Student: The target is a Roadblock/LAMTOR2 domain-containing protein from Methanomicrobia: MSEKECNLSLDELLKFDGVMAAGIFSPDGKLVEYKSKTEMPKVMAVMTAKFCGAVNMMFDALASAYTELYKMNWVPQNNWMYSGGDWIVMISGTRGVFVEKSKADIEKILKGLGMC

The starting antibody Fv, numbered sequentially along each chain, is: VH: QVQLVESGGGVVRPGRSLRLSCAASGFYFFERGMNWVRQAPGKGLEWVAYISYSGFRKYYRDSVKGRFTISRDDSKNTLYLQMNSLRTEDTAVYYCARVSKVYSSIFSVFQVMDVWGLGTTVTVSS VL: DIVMTQSPLSLSVTPGEPASISCRSSQSVQTPGGNNLLDWYLQKPGHSPQLLIYLASNRFSGVPDRFSGSGSGTEYTLKISRVEAEDVGVYYCMQGLQASLTFGQGTKLEIK

Backbone model:
Amino acid sequence: MSEKECNLSLDELLKFDGVMAAGIFSPDGKLVEYKSKTEMPKVMAVMTAKFCGAVNMMFDALASAYTELYKMNWVPQNNWMYSGGDWIVMISGTRGVFVEKSKADIEKILKGLGMC
Amino acid sequence: QVQLVESGGGVVRPGRSLRLSCAASGFYFFERGMNWVRQAPGKGLEWVAYISYSGFRKYYRDSVKGRFTISRDDSKNTLYLQMNSLRTEDTAVYYCARVSKVYSSIFSVFQVMDVWGLGTTVTVSS
Amino acid sequence: DIVMTQSPLSLSVTPGEPASISCRSSQSVQTPGGNNLLDWYLQKPGHSPQLLIYLASNRFSGVPDRFSGSGSGTEYTLKISRVEAEDVGVYYCMQGLQASLTFGQGTKLEIK
């Protein structure tokens, strides 16, 4: 299985229909890399990265609780999205995109972000 | 190129401490969970410890709980294993290994180790 | 912990002939979703381990197609259709179902 299909560059992610911005953030919510097709303020990307890091930390806490409860290594991929208005923030692991809701191919974008 | 290089091994007496390091390059270290796996002379592979990509989740084999601490410093792309109260049975080559992103479904992240380091030797003898 | 038991522990094969290594777990390593969390690793002499097969049957990138994995639940098999000199080393199965990962004892493959 090739990591290239599951782990596209930011430039490759921006080629998906409706994707307007793509980024990589650290687990503690710091923006590591960011690219946008449109004028998007960097401060918005920075704030979004902080939010994404916090959400992932809550999923890590849930995974720990389920692992302890079920005695199975519960390690979710941290795949989630937040949908509001005309836009979706889609996350897989430490990578994410802003995508126009009406154009989003959710499955393809998640795979490109790192979900095989 | 993706690479993992361990260091910090040596010869120590029982009861002493060592700190192993694993330097990562060629990938975003903070995206990947990491394992330590050891191999005693002439023996098979034995998992030692795991740390998640975020550092929030850590697991240890029972025989090292309370003595060993896995940690990571993402600013230095380095994985650590602090080994306290060393015993002769801890003698082994220690490998760090990267957790893969290979998946079969949307729900699962598996502990598949796709890149291994070269190993560093720890000898605990009186 | 889940105990992984490999057989045989040593295997001597004429080049070009097939080889088969089995791995049995003390309890199922299958998830409720049907994934078999069983991997195979090869450690060539003097080298670090390398991934061969993940999730029981998937070949890792760059692994020759003469390697195949099968099985479910508690019983798993690694097959090499035609053994080559480069295949010598020790083969390990590993379960990834529990947080405490466990390996089999290893199977040493040698060329006759």
């Amino acid at each position: 299985m090739s990591e290239k299909e599951c782990n596209l560059s930011l430039d490759e992610l921006l080629k998906f229909d409706g994707v307007m911005a793509a980024g990589i953030f650290s687990p503690d919510g710091k923006l590591v890399e960011y690219k946008s097709k449109t004028e998007m303020p960097k401060v918005m990307a920075v704030m979004t990265a902080k939010f994404c890091g916090a959400v992932n930390m809550m999923f890590d806490a849930l995974a720990s609780a389920y692992t302890e409860l079920y005695k199975m290594n519960w390690v979710p991929q941290n795949n989630w999205m937040y949908s509001g208005g005309d836009w979706i923030v889609m996350i897989s692991g430490t990578r994410g995109v802003f995508v126009e809701k009406s154009k989003a191919d959710i499955e393809k974008i998640l795979k490109g972000l790192g979900m095989c | 190129q993706v690479q993992l290089v361990e260091s910090g091994g040596g010869v120590v007496r029982p009861g002493r401490s060592l700190r192993l390091s694993c330097a990562a390059s060629g990938f975003y270290f903070f995206e990947r969970g990491m394992n330590w796996v050891r191999q005693a002379p002439g023996k098979g592979l034995e998992w030692v410890a795991y740390i998640s990509y975020s550092g929030f989740r850590k697991y240890y084999r029972d025989s090292v709980k309370g003595r060993f601490t896995i940690s990571r410093d993402d600013s230095k792309n380095t994985l650590y294993l602090q080994m306290n109260s060393l015993r002769t049975e801890d003698t082994a080559v220690y490998y760090c290994a990267r957790v893969s992103k290979v998946y079969s479904s949307i729900f699962s992240v598996f502990q598949v180790m796709d890149v291994w380091g070269l190993g560093t030797t720890v000898t605990v003898s009186s | 912990d889940i105990v992984m038991t490999q057989s045989p522990l040593s295997l001597s094969v004429t080049p070009g002939e097939p080889a088969s290594i089995s791995c049995r777990s003390s309890q199922s390593v299958q998830t409720p979703g049907g994934n078999n969390l069983l991997d195979w690793y090869l450690q060539k002499p003097g080298h670090s381990p390398q991934l061969l097969i993940y999730l029981a049957s998937n070949r890792f990138s760059g692994v020759p197609d003469r390697f195949s994995g099968s099985g479910s639940g508690t019983e798993y098999t690694l097959k090499i259709s035609r053994v080559e000199a480069e295949d010598v080393g020790v083969y390990y199965c590993m379960q990834g179902l529990q947080a405490s990962l466990t390996f089999g004892q290893g199977t040493k493959l040698e060329i006759k």

Tutor: All structures and outcomes here are computed predictions, and none has been confirmed by experiment.

Student: What does heavy-chain Y53N/R57F/V109I do?

Tutor: Predicted binding is greatly reduced. In the baseline, heavy-chain Tyr53 rests on target Pro27 and Thr94 and hydrogen-bonds to Asn78. Heavy-chain Arg57 hydrogen-bonds to target Thr67 and the Trp74 backbone, and heavy-chain Val109 meets target Val75. Phenylalanine cannot make arginine's side-chain bonds, but the candidate has no reliable structure to reveal the cause.

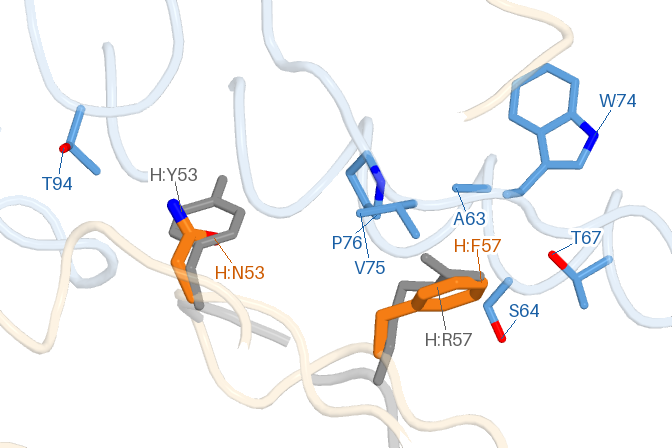
Heavy-chain R57F/Y53N is shown near target Thr67, Trp74 and Thr94, with old side chains gray, new ones orange and target residues blue. Dashes in these pictures mark polar contacts in a single prediction; the discussion ignores those that don't recur across predictions.

Student: And heavy-chain E31Y with light-chain Q98N/A99Q?

Tutor: The predicted effect is strongly negative. Heavy-chain Glu31 hydrogen-bonds to target Thr94 and forms a salt bridge with Arg95, while both light-chain residues only graze the target. A bulky, neutral tyrosine may fit that polar site poorly, though the candidate's placement is uncertain.

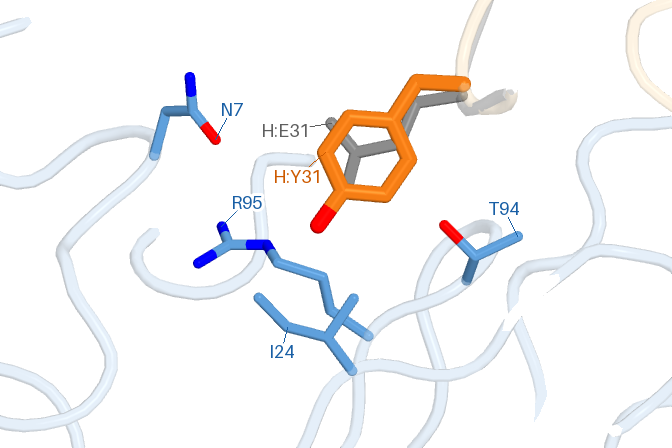
Heavy-chain E31Y is shown with target Thr94 and Arg95.

Student: How does light-chain P32A/A99V fare?

Tutor: It underperforms in silico. Light-chain Pro32 lies against target Met72, and light-chain Ala99 brushes target Thr67 and Asn73. Losing proline could loosen its loop, or valine could crowd the edge; without a trustworthy pose, both are guesses.

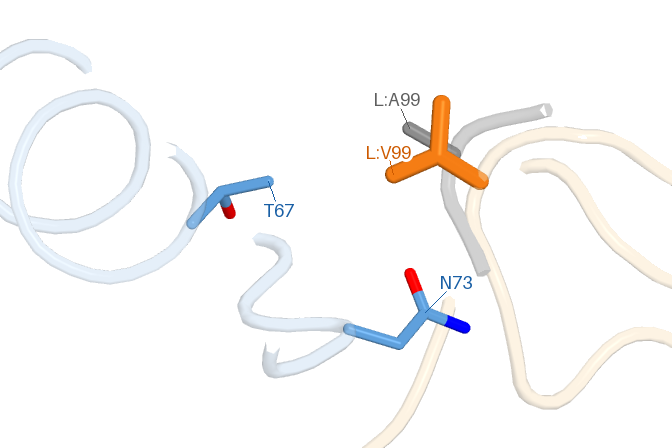
Light-chain A99V appears beside target Thr67 and Asn73.

Student: What about heavy-chain E31D/V109Q?

Tutor: It is predicted to impair binding. Aspartate keeps the charge facing target Arg95 but shortens its reach, and glutamine puts a polar group where valine meets hydrophobic target Val75. The new contacts cannot be modelled with confidence.

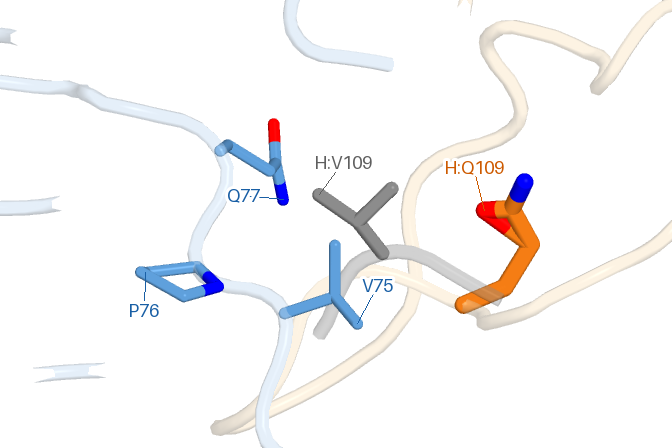
Heavy-chain V109Q is laid onto the baseline pose near target Val75, Pro76 and Gln77.

Student: What happens with light-chain S61Y?

Tutor: Predicted binding is improved, and this becomes the baseline. The serine, in CDR-L2, hardly reaches target Met1, whereas tyrosine lies against target Glu3 and Lys4. Its larger ring plausibly spans a gap to the target's N-terminus. Elsewhere, heavy-chain Ile106 and Gln111 gain packing on target Leu110 and Val75, respectively, while hydrogen bonds to target Thr67 and Asn7 disappear, so the effect may not be purely local.

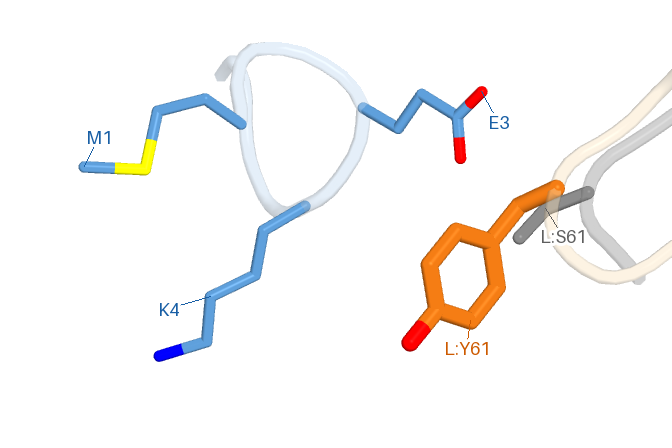
Light-chain S61Y is drawn with target Met1, Glu3 and Lys4.

Student: And heavy-chain S100K/Q111E?

Tutor: This CDR-H3 pair outperforms in silico and is carried forward. Heavy-chain Ser100 has no stable target contact, while lysine just reaches target Glu3, suggesting a useful charge attraction. Heavy-chain Glu111 sits against target Val75 as the glutamine does. These small changes do not tell us which substitution matters.

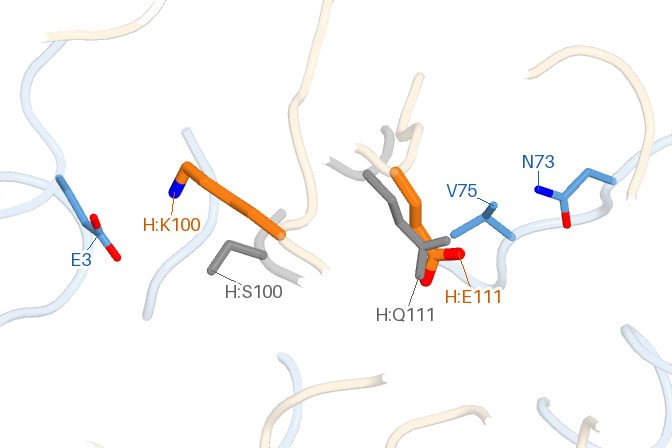
Heavy-chain S100K/Q111E appears with target Glu3, Asn73 and Val75.

Student: How about heavy-chain F30L/Y103M/V109N?

Tutor: It is predicted to be very harmful. Heavy-chain Phe30 covers target Ile24, Ser26, Pro27, Val32 and Thr94; leucine loses Ile24 and Val32, both hydrophobic strand residues. Methionine retains the tyrosine's contacts with target Met115 and Cys116. Asparagine hydrogen-bonds to target Gln77 but gives up Val75. Lost nonpolar packing may outweigh the new polar bonds.

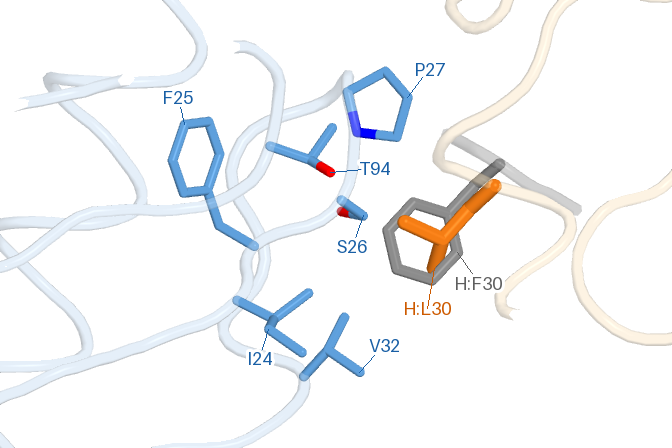
Heavy-chain F30L is shown among target Ile24, Ser26, Pro27, Val32 and Thr94.

Student: What does heavy-chain F30K/K101W/I106W give?

Tutor: Predicted binding is reduced. Heavy-chain Trp101 trades a hydrogen bond to the target Pro76 backbone for packing on Asn78 and Gly93. Heavy-chain Trp106 extends beyond target Met115 to Asn79, Met81 and Leu110. However, heavy-chain Lys30 keeps only target Ser26 and Pro27, and heavy-chain Tyr28 loses its bond to target Glu33. Again, uncovering the hydrophobic patch may cost more than the additions repay.

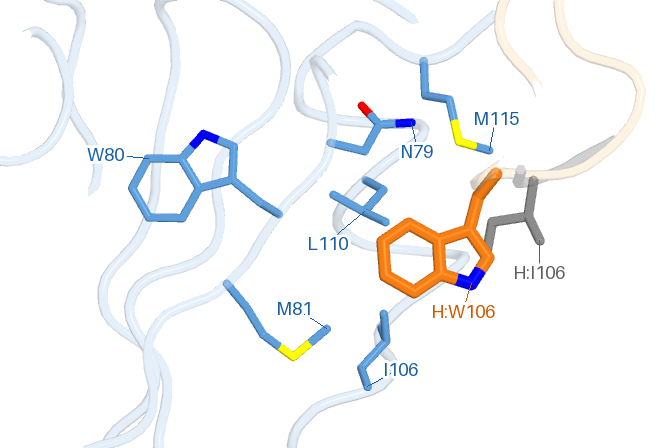
Heavy-chain I106W is drawn with target Asn79, Met81, Leu110 and Met115.

Student: And heavy-chain F56G with light-chain L97Y?

Tutor: Predicted binding is about unchanged, so the baseline stays. Glycine gives up the phenylalanine's packing along the target helix at Met57, Asp60, Ala61 and Ser64. Light-chain Tyr97 keeps the backbone hydrogen bond to target Asn73 and adds contact with Met72. A loss and a gain may cancel, or both may be small.

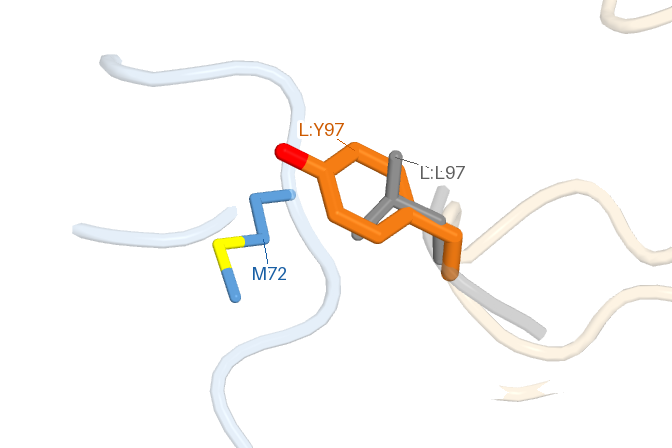
Light-chain L97Y appears beside target Met72.

Student: How does heavy-chain R57F/F107K/D114N compare?

Tutor: It underperforms badly in silico. Heavy-chain Phe57 keeps the arginine's packing on target Ser64 and Pro76 and adds Asp60 and Ala61, but removes a positive charge near that aspartate. Heavy-chain Lys107 loses the backbone bond to target Gln77, and heavy-chain Val109 leaves target Val75. Yet heavy-chain Asn114 replaces a like-charge approach to target Glu3 with a hydrogen bond, and salt bridges form elsewhere. The contacts do not fully explain so large a drop.

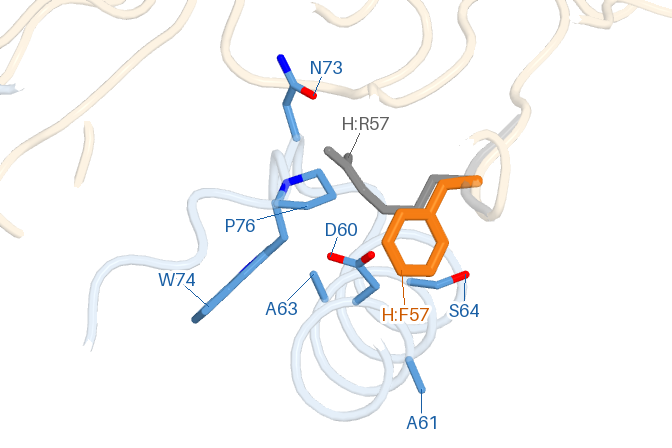
Heavy-chain R57F is shown with target Asp60, Ala61, Ser64 and Pro76.

Student: What about heavy-chain F30T/Y53S/R57G?

Tutor: Predicted binding is sharply reduced, and no dependable pose emerges. The candidate removes both rings resting on target Pro27 and Thr94, plus the arginine lying against target Ser64 and Pro76. Together, the smaller residues probably leave too little contact surface.

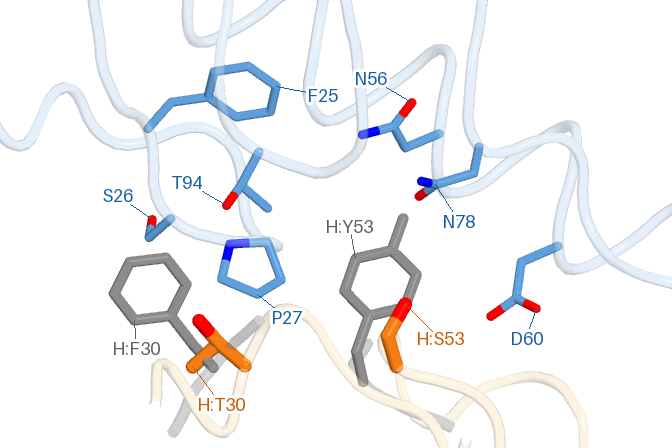
Heavy-chain F30T/Y53S appears near target Ser26, Pro27, Asn78 and Thr94.

Student: And heavy-chain Y103R with light-chain Q98Y?

Tutor: The predicted effect is roughly neutral, and neither is kept. Heavy-chain Arg103 holds target Met115 but loses Cys116. Light-chain Tyr98 settles against target Lys71 and Met72, on a loop the glutamine only skims, while heavy-chain Val109 loses target Val75. This looks like an even trade.

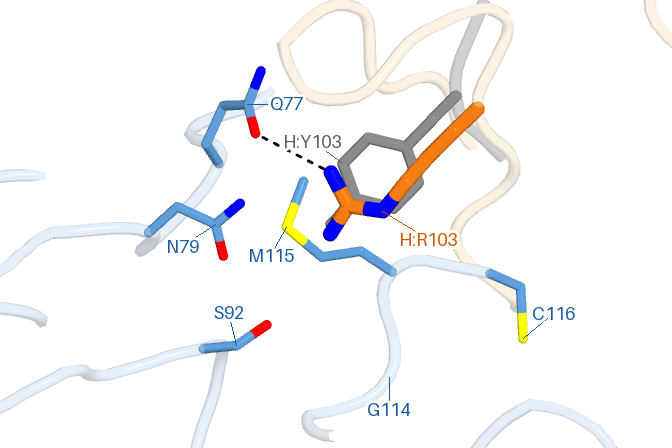
Heavy-chain Y103R is drawn with target Gly114, Met115 and Cys116.

Student: What comes of heavy-chain Y28G/E31D/F56M?

Tutor: It is predicted to be essentially harmless, and the baseline stands. Glycine drops the tyrosine's contacts with target Ile24 and Glu33. Aspartate keeps the bond to target Thr94 but loses the Arg95 salt bridge, and methionine scarcely meets the target helix. The contacts do not explain this tolerance, but it points toward V109Q as the likelier problem in heavy-chain E31D/V109Q.

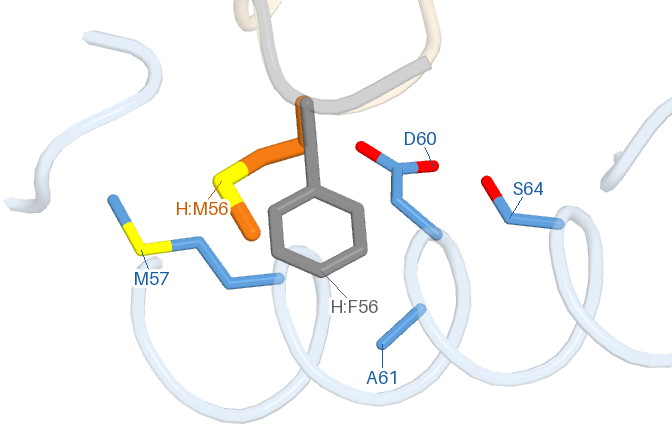
Heavy-chain F56M is shown beside target Met57, Asp60, Ala61 and Ser64.

Student: How about heavy-chain Y53N/K101N with light-chain L97Y?

Tutor: It is predicted to improve binding and becomes the baseline. Heavy-chain Asn53 gives up the tyrosine's packing and its hydrogen bond to target Asn78. Heavy-chain Asn101 bonds to that same asparagine, replacing the lysine's bond to the target Pro76 backbone. Heavy-chain Tyr103 also bonds to target Asn78, and the heavy-chain Ile106 backbone to target Asn79. Light-chain Tyr97 again adds target Met72. The rearranged polar network may offset the missing ring, though no substitution earns the credit alone.

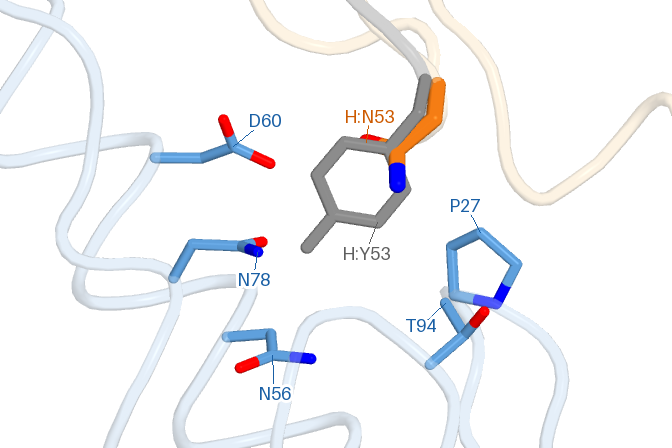
Heavy-chain Y53N appears with target Pro27, Asp60, Asn78 and Thr94.

Student: Which design is best overall?

Tutor: That candidate, with predicted binding greatly improved over the start. It carries heavy-chain Y53N/S100K/K101N/Q111E and light-chain S61Y/L97Y: VH: QVQLVESGGGVVRPGRSLRLSCAASGFYFFERGMNWVRQAPGKGLEWVAYISNSGFRKYYRDSVKGRFTISRDDSKNTLYLQMNSLRTEDTAVYYCARVKNVYSSIFSVFEVMDVWGLGTTVTVSS VL: DIVMTQSPLSLSVTPGEPASISCRSSQSVQTPGGNNLLDWYLQKPGHSPQLLIYLASNRFYGVPDRFSGSGSGTEYTLKISRVEAEDVGVYYCMQGYQASLTFGQGTKLEIK

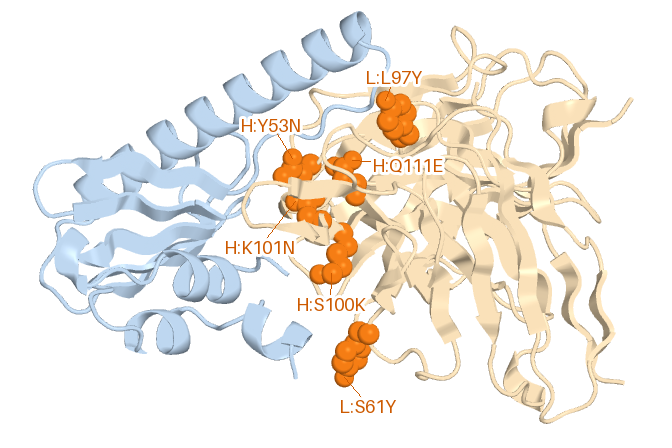
The final complex shows the target in pale blue and the binder in pale orange, with side chains that differ from the start as orange spheres.

Student: So what does this target want from a binder?

Tutor: The predictions favor a large hydrophobic ring at heavy-chain 30, over target Ile24 and Val32, and a compact nonpolar residue at heavy-chain 109, against target Val75. They also favor keeping heavy-chain Arg57, which ends up salt-bridged to target Asp60. Every candidate replacing one of these underperforms in silico, although always alongside other substitutions.

Around them, the favored combination pairs heavy-chain Lys100 with target Glu3 in a salt bridge, offers target Asn78 hydrogen bonds from heavy-chain Asn101 and Tyr103, and lays light-chain Tyr97 on target Met72. Light-chain Tyr61 is the only substitution predicted to help in isolation, though it is not among the final design's main contacts.

Heavy-chain 28 and 56 appear tolerant despite their contacts. The predictions argue against shrinking or charging heavy-chain Phe30, making heavy-chain Val109 polar, or expecting extra contacts elsewhere to make up for either.